The target is Secreted in xylem 5, from Hypocreomycetidae.

Target sequence: MRFQIAVAAVALISGAVADSHDYCACQQWSNGPVDHAATAKVAAKPCYGYVWGPSEHLASSKTDWFAHSPGPRKDGQYLQNMIKKWKIDGNDFNRRCRDAGAKDSTCFSCSNLQVNGDGKVQCNRG

Starting nanobody, numbered sequentially along the chain: EVQLVESGGGVVQPGGSLRLSCAASGSISNIQTMAWYRQAPGKQRELVALINSFGITDSADSVKGRFTISRVNAKDTVYLQMNSLRPEDTALYYCYMSKPIPGGAKFYWGQGTLVTVSS

Here is the predicted structure of the unmutated complex.
């Protein structure tokens, strides 16, 4: 007589890819503006491994939200991770933003950055 | 006011090499990120490669294995070694530097140096 041996559930990293982002910034409130002061406090912690990304990022058009518009939802200066394949864990970043005094965080991924004539950047492909 | 000055652009045949240089016109101090961008005719400016203050680098997929970015912190200088050049690498190449400041970062751009790869 054999009982069913529970196979150890392989923890699916269900949120790892969804929580892994190219760029992140702190927010003043949920769905609110980038909190540059809190973002700078997070950036100043050398053990986190973040650096400032290129230039100020312009938000994607809000009219394209349902079409999966590439790029950030808010204008601002974003951080990137120079460690772990240049990816940021969204949950860690949010906690670090709250520790720095922000209320929330926002992240996006971008494989094609466009620099405009004024030196600000846009994302053409997520 | 500090400006970035690129040099080393020119005309080269496919498969050739060039080394771009960029230096600040004065001392910026505490530069965190240095990078090269490029803008081909009729296209928008795009990131080519970047390097942080610790020497960690990243580059666009289209240039990986062919282009190498490097920096000399004491001279506020960044280089781009371009090997195995292709006609699609033809562009105006811009130097970029950023430094942290209270509440964000400050950004510096060069005027660009032209690279032409003609078949």
């Amino acid at each position: 007589m054999r009982f069913q041996i529970a196979v150890a559930a392989v923890a699916l990293i269900s949120g790892a890819v969804a929580d892994s982002h190219d760029y992140c910034a702190c927010q003043q409130w949920s769905n609110g503006p980038v909190d540059h002061a809190a973002t700078a406090k997070v950036a100043a912690k050398p053990c986190y491994g973040y650096v400032w990304g290129p230039s100020e990022h312009l938000a994607s058009s809000k009219t394209d939200w349902f079409a999966h518009s590439p790029g950030p939802r808010k204008d601002g200066q974003y951080l990137q991770n120079m460690i772990k394949k240049w990816k940021i864990d969204g949950n860690d970043f949010n906690r670090r933003c709250r520790d720095a005094g922000a209320k929330d965080s926002t992240c996006f991924s971008c494989s094609n950055l466009q620099v405009n004539g004024d030196g600000k950047v846009q994302c053409n492909r997520g | 006011e500090v400006q970035l000055v690129e040099s080393g652009g020119g005309v080269v045949q496919p498969g050739g090499s060039l080394r771009l240089s960029c230096a600040a016109s004065g001392s910026i101090s505490n530069i965190q990120t240095m990078a090269w961008y490029r803008q081909a005719p009729g296209k928008q400016r795009e990131l080519v490669a970047l390097i942080n203050s610790f020497g960690i680098t990243d580059s666009a997929d289209s240039v990986k294995g062919r282009f190498t970015i490097s920096r000399v912190n004491a001279k506020d200088t960044v280089y781009l070694q371009m090997n195995s050049l292709r006609p699609e690498d033809t562009a105006l190449y811009y130097c970029y530097m950023s430094k942290p400041i209270p509440g964000g970062a400050k950004f510096y751009w060069g005027q660009g140096t032209l690279v032409t790869v003609s078949s």

The structures here are all computed, so every effect on binding is a prediction and not a measurement.

The first round changes binder Phe107 to His, which makes the predicted interaction much weaker than in the starting design. Phe107, in CDR3, rests against the target's Ser55 and Gln77, while the His variant has no reliable docked position. Histidine keeps a flat ring but is smaller and more polar, so this spot probably needs the broader, greasier face of phenylalanine.

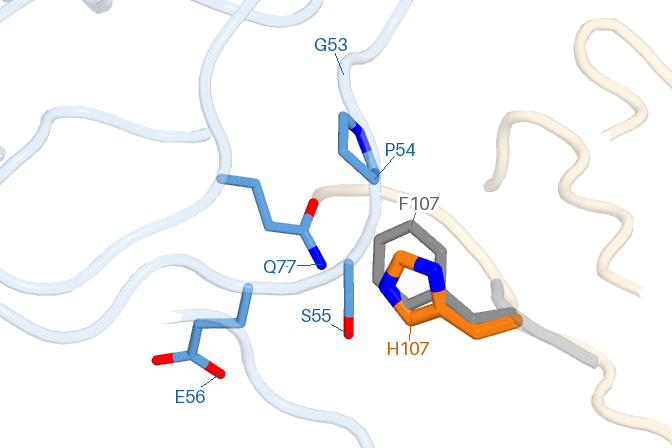
Phe107 to His, overlaid on the earlier pose near target Ser55, Glu56 and Gln77, with the old side chain gray, the new one orange and the target's residues blue. Dashes in these pictures mark polar contacts in a single prediction; a bond that most other predictions lack is treated as absent in the text.

Round 2 takes binder Asp58 to Val, and predicted affinity goes down. This CDR2 aspartate lies against target Trp86 and hydrogen bonds to it. Valine's side chain cannot make that bond, which may be why the model no longer settles on a complex.

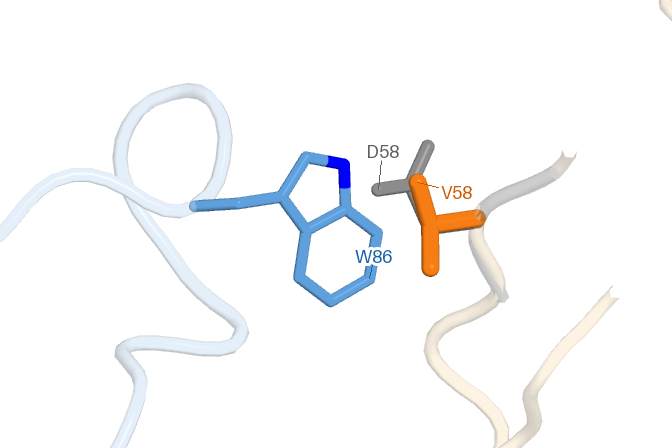
Asp58 to Val, overlaid on the earlier pose beside target Trp86.

Round 3 builds Thr33 to Phe into CDR1, and the variant is predicted to be the weaker binder. Thr33 only grazes target Val51 and Trp52. A larger side chain could in principle fill out such a contact, but the Phe variant's placement is uncertain, suggesting that the ring does not fit.

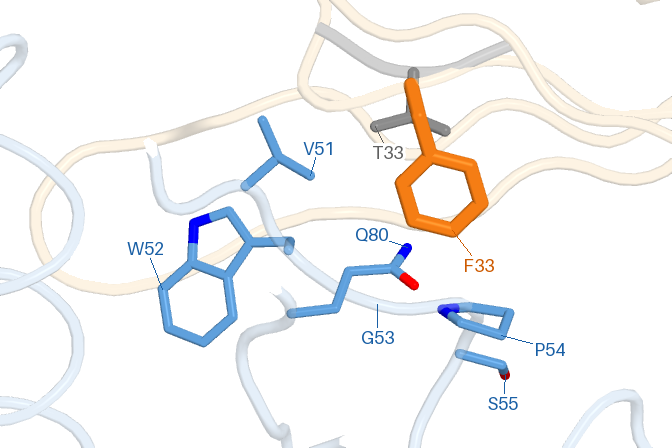
Thr33 to Phe, overlaid on the earlier pose near target Val51, Trp52 and Gln80.

Once Gly104 to Arg is made in round 4, the binder is expected to grip more loosely than the parent sequence, still the starting design. Gly104 in CDR3 brushes target Ala40, Trp52 and Gln77. No dependable binding mode emerges with arginine, whose long, charged side chain may be hard to accommodate so near the target.

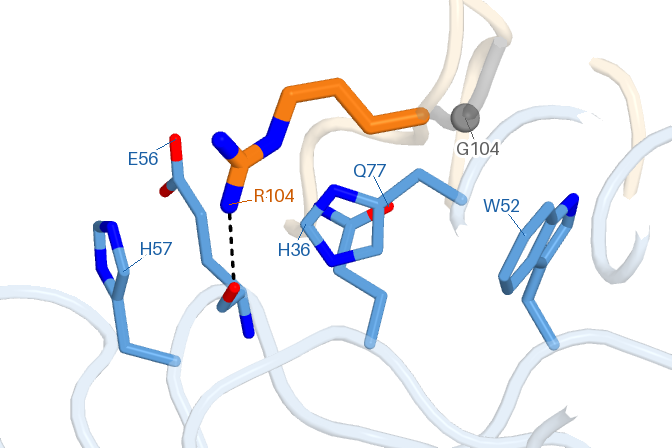
Gly104 to Arg, with target His36, Trp52, Glu56, His57 and Gln77.

For round 5, the modeled complex suggests that Gly103 to Asp tightens binding. This CDR3 glycine lightly touches His36 and Ala40 on a target helix, and the aspartate sits just as lightly by His36, Ala37 and Gln77. Those contacts hardly explain the gain, but the interface also shifts. Binder Phe107 leaves target Gln77 to rest on Glu56 and hydrogen bond to it through the backbone, while binder Arg45 comes off target Val115. Aspartate is less flexible than glycine and may favor a different loop shape. This variant becomes the parent sequence.

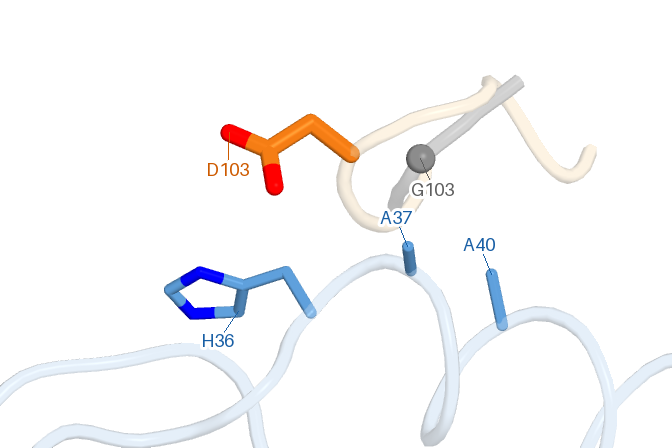
Gly103 to Asp, with target His36, Ala37 and Ala40.

In round 6, Ala105 to Gly makes the predicted interaction far weaker relative to the new parent sequence. Ala105, also in CDR3, leans on target Trp52, and its backbone hydrogen bonds to target Gln77. With glycine, the binder cannot be placed with confidence. Losing the methyl group removes packing and frees the backbone, which this version of the loop apparently cannot afford.

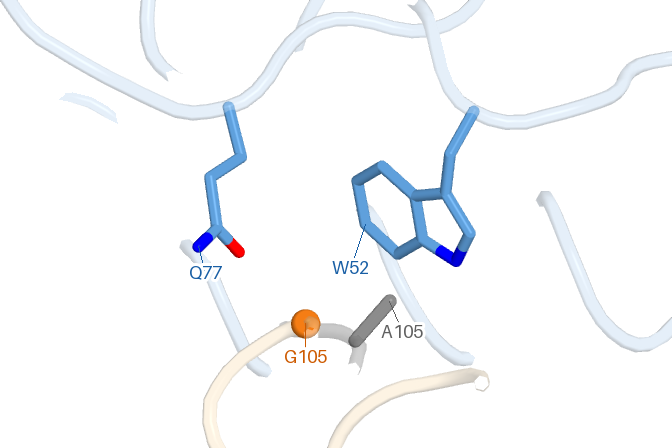
Ala105 to Gly, with target Trp52 and Gln77.

Predicted affinity drops sharply for round 7's replacement, Gly104 to Ser. The glycine now skims target His36, Ala40, Trp52 and Gln77, and the Ser variant yields no convincing complex. Since small, neutral serine is disfavored along with arginine, the loop may need either the clearance or the unusual backbone angles that glycine allows.

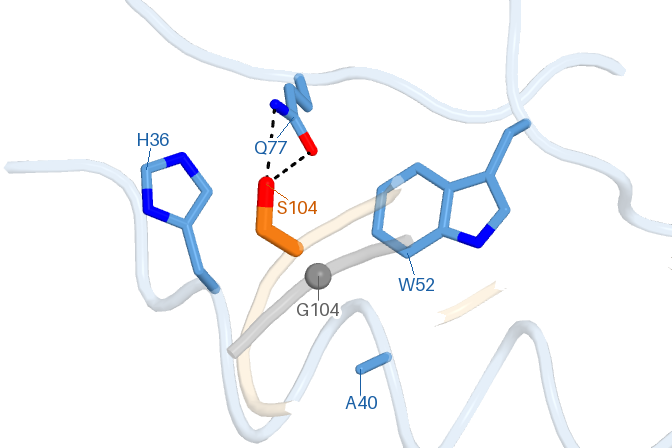
Gly104 to Ser, with target His36, Ala40, Trp52 and Gln77.

Round 8 makes Ile56 to Leu in CDR2, and the variant is predicted to bind about as well as the parent sequence. Isoleucine sits on target Met82, and leucine keeps that contact while also reaching Ile83. A close approach between like charges, binder Lys64 and target Lys85, disappears too, with no net benefit. Either hydrophobic isomer seems to suit this nonpolar patch, and Ile56 stays.

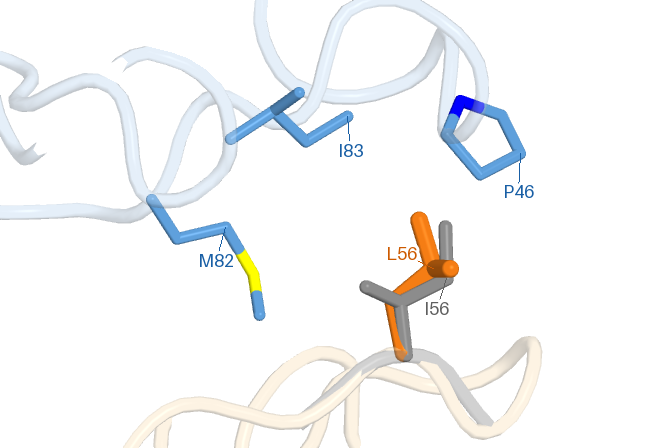
Ile56 to Leu, with target Pro46, Met82 and Ile83.

With Pro100 to Ile in round 9, the binder is expected to hold the target more tightly. The CDR3 proline has no lasting contact with the target, whereas isoleucine reaches target Ala44. Alanines leave a shallow, nonpolar face on a helix, which a branched hydrocarbon side chain can cover well. Removing proline's backbone constraint may also contribute. Ile100 joins Asp103 in the parent sequence.

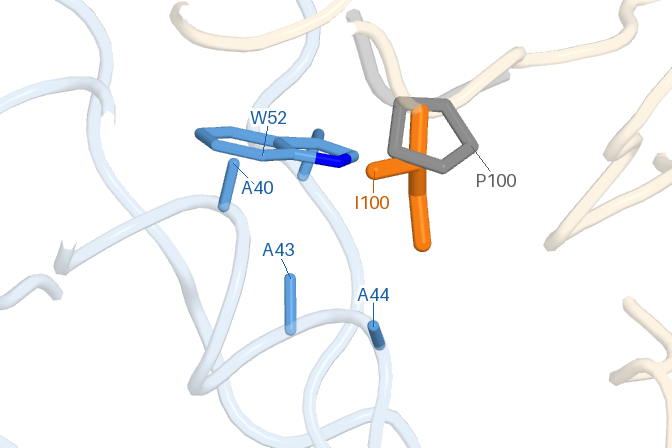
Pro100 to Ile, with target Ala40, Ala43, Ala44 and Trp52.

In round 10, modeling suggests that Ala105 to Ile loosens binding considerably. Alanine still touches target Trp52 and holds Gln77 through its backbone, but the Ile variant has no well-defined position on the target. A bulky side chain that branches next to the main chain probably pushes the loop away from both.

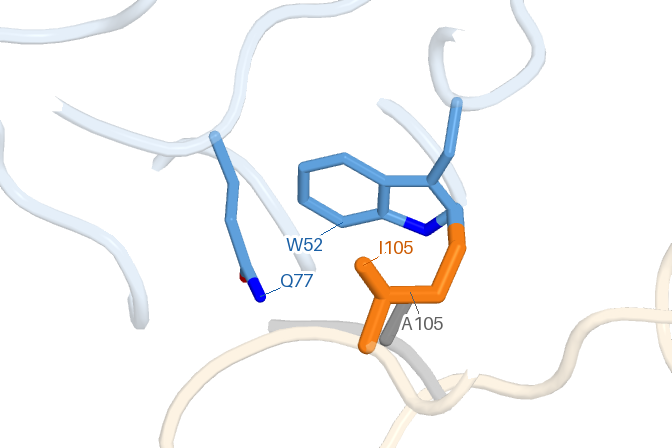
Ala105 to Ile, with target Trp52 and Gln77.

Round 11 changes Ile100 to Lys, making the predicted interaction much weaker. Isoleucine covers target Ala44, while lysine leaves the docking unresolved. An alanine surface offers nothing to pair with a positive charge, so the earlier gain likely owes something to nonpolar contact and not simply to removing proline.

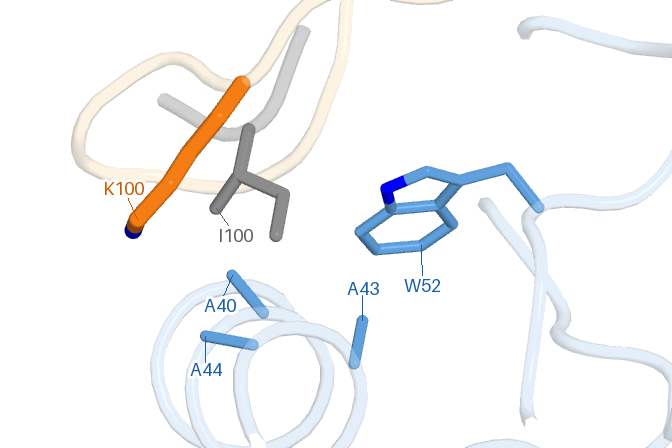
Ile100 to Lys, with target Ala40, Ala43, Ala44 and Trp52.

For Ala105 to Ser in round 12, predicted affinity falls steeply. The model gives no trustworthy arrangement in place of alanine's contacts with target Trp52 and Gln77. Serine adds only a hydroxyl, so the space beside the tryptophan seems very tight, unfriendly to polar groups, or both.

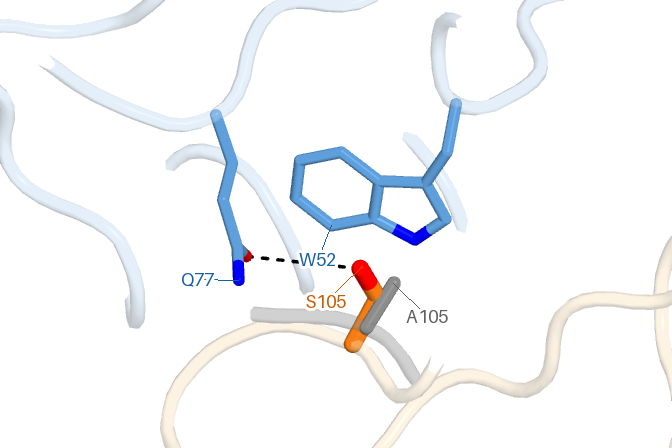
Ala105 to Ser, with target Trp52 and Gln77.

Round 13 builds Ala105 to Gly on the parent sequence that now contains Ile100, and this variant is predicted to be much the stronger binder. Glycine gives up the packing on target Trp52 but keeps the backbone hydrogen bond to Gln77. Elsewhere, binder Tyr37 and Tyr96 settle on target Pro54, and Tyr96 hydrogen bonds to the backbone of target Gly53. In exchange, binder Phe54 leaves target Cys47, Phe107 leaves Gly53, and Asp103 loses a hydrogen bond to the backbone of Ala37.

The same replacement was strongly disfavored in round 6, and the only sequence difference is position 100. One reading is that, with Ile100 anchoring CDR3 on the helix, the methyl group is no longer needed and its removal lets the binder reseat around target Pro54. Gly105 is carried forward.

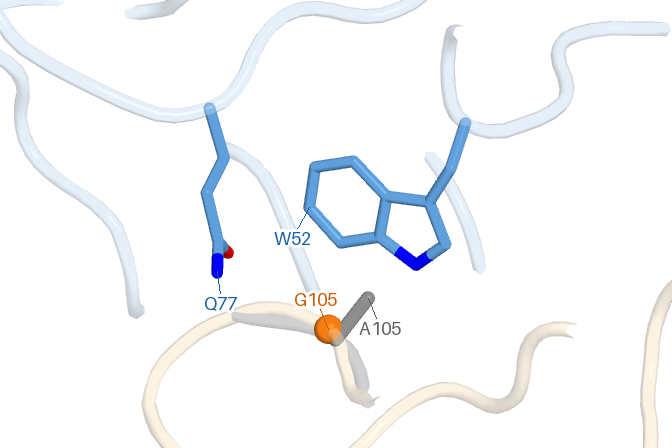
Ala105 to Gly, with target Trp52 and Gln77.

After Asp58 to Ser in round 14, the binder should grip about as tightly as the parent sequence, according to the model. By now Asp58 lies against target Ile83 and hydrogen bonds to the backbone of Lys84. Serine keeps the Ile83 contact and bonds to the backbone of Met82 instead, while binder Gln44 gains hydrogen bonds to the backbones of target Ser111 and Leu113. A small polar group appears sufficient here, even without a charge. Asp58 is retained.

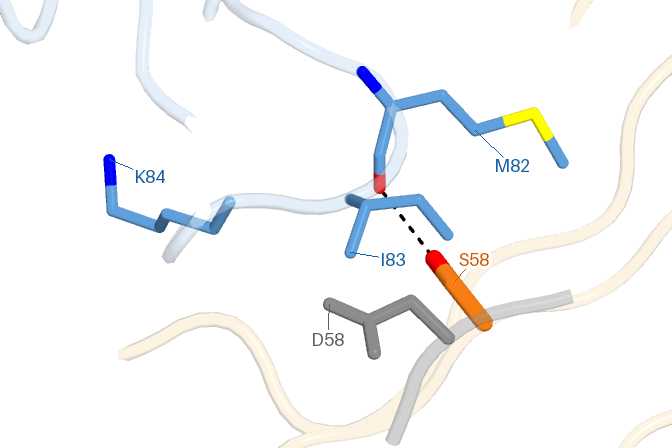
Asp58 to Ser, with target Met82, Ile83 and Lys84.

The modeled complex in round 15 suggests that Asp58 to Ile loosens binding. Isoleucine touches target Met82 but gives up the Ile83 contact and the hydrogen bond to Lys84. Binder Lys64 is also no longer close to target Lys85, yet that does not make up the loss. Taken with valine and serine, this points to hydrogen bonding mattering more at position 58 than added hydrophobic surface.

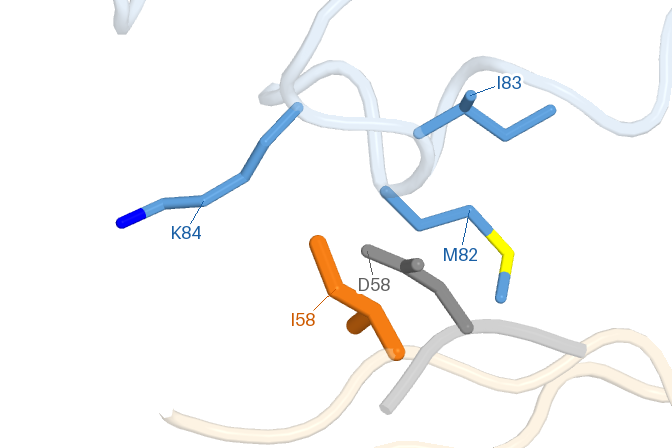
Asp58 to Ile, with target Met82, Ile83 and Lys84.

In round 16, Gly104 to Trp makes the predicted interaction far weaker than that of the parent sequence. Glycine still passes lightly over target His36, Ala40, Trp52 and Gln77, and no credible complex forms with the large indole in its place. Charged, small polar and aromatic side chains have all fared worse here, so faint contacts need not mean spare room.

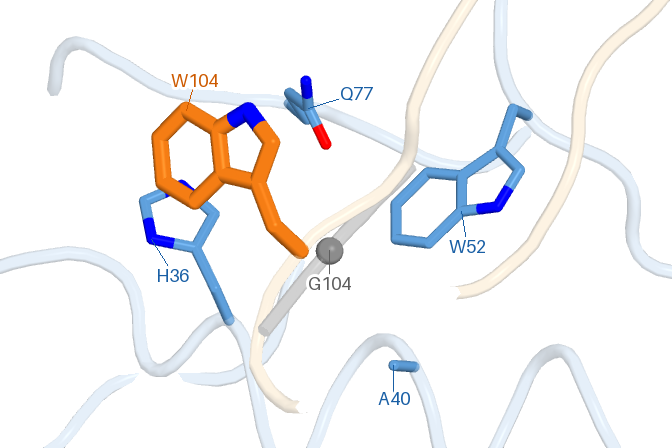
Gly104 to Trp, with target His36, Ala40, Trp52 and Gln77.

Round 17 takes Tyr96 to Gly, and predicted affinity goes down a long way. This tyrosine at the base of CDR3 lies on target Pro54 and hydrogen bonds to the backbone of Gly53. Aromatic rings pair well with proline, and glycine offers neither ring nor hydroxyl. It may also destabilize the binder's own strand, and the variant's docking is left undetermined.

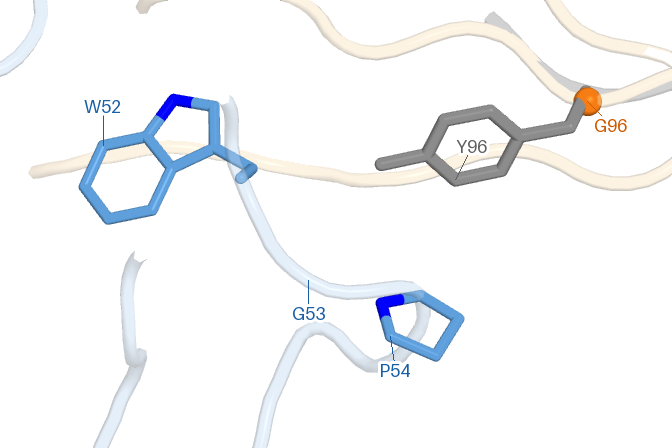
Tyr96 to Gly, overlaid on the earlier pose near target Trp52, Gly53 and Pro54.

The best design overall is the round 13 variant, combining Gly103 to Asp, Pro100 to Ile and Ala105 to Gly. It is predicted to bind much more strongly than the starting nanobody, with a confidently modeled interface.

Final sequence: EVQLVESGGGVVQPGGSLRLSCAASGSISNIQTMAWYRQAPGKQRELVALINSFGITDSADSVKGRFTISRVNAKDTVYLQMNSLRPEDTALYYCYMSKIIPDGGKFYWGQGTLVTVSS

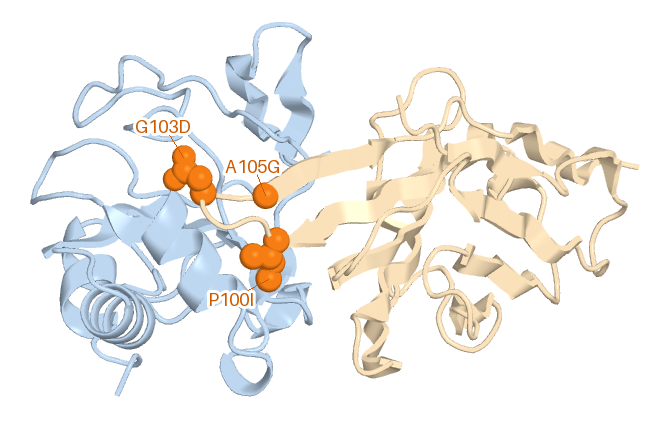
The whole final complex, with the target pale blue, the binder pale orange and the side chains that differ from the start as orange spheres.

On this target, the predictions favor aromatic side chains along the stretch from Trp52 to Glu56. Binder Tyr96 covers target Pro54, joined by Tyr37 and Trp109, whose roles were not tested, and Phe107 spans target Trp52, Ser55, Glu56 and Gln77. The helical patch of Ala40, Ala43 and Ala44 is best met by a hydrophobic residue such as Ile100. The tip of CDR3 does best with Asp103, Gly104 and, provided Ile100 is present, Gly105, whose backbone bonds to target Gln77. In CDR2, the models favor Ile or Leu at 56 against target Met82, and Asp or Ser at 58 to hydrogen bond with the nearby target backbone.

The replacements to avoid, by these predictions, are a side chain at binder position 104, anything larger than alanine at 105, lysine at 100, branched hydrophobic residues at 58, a bulky ring at 33, and the loss of Tyr96 or Phe107.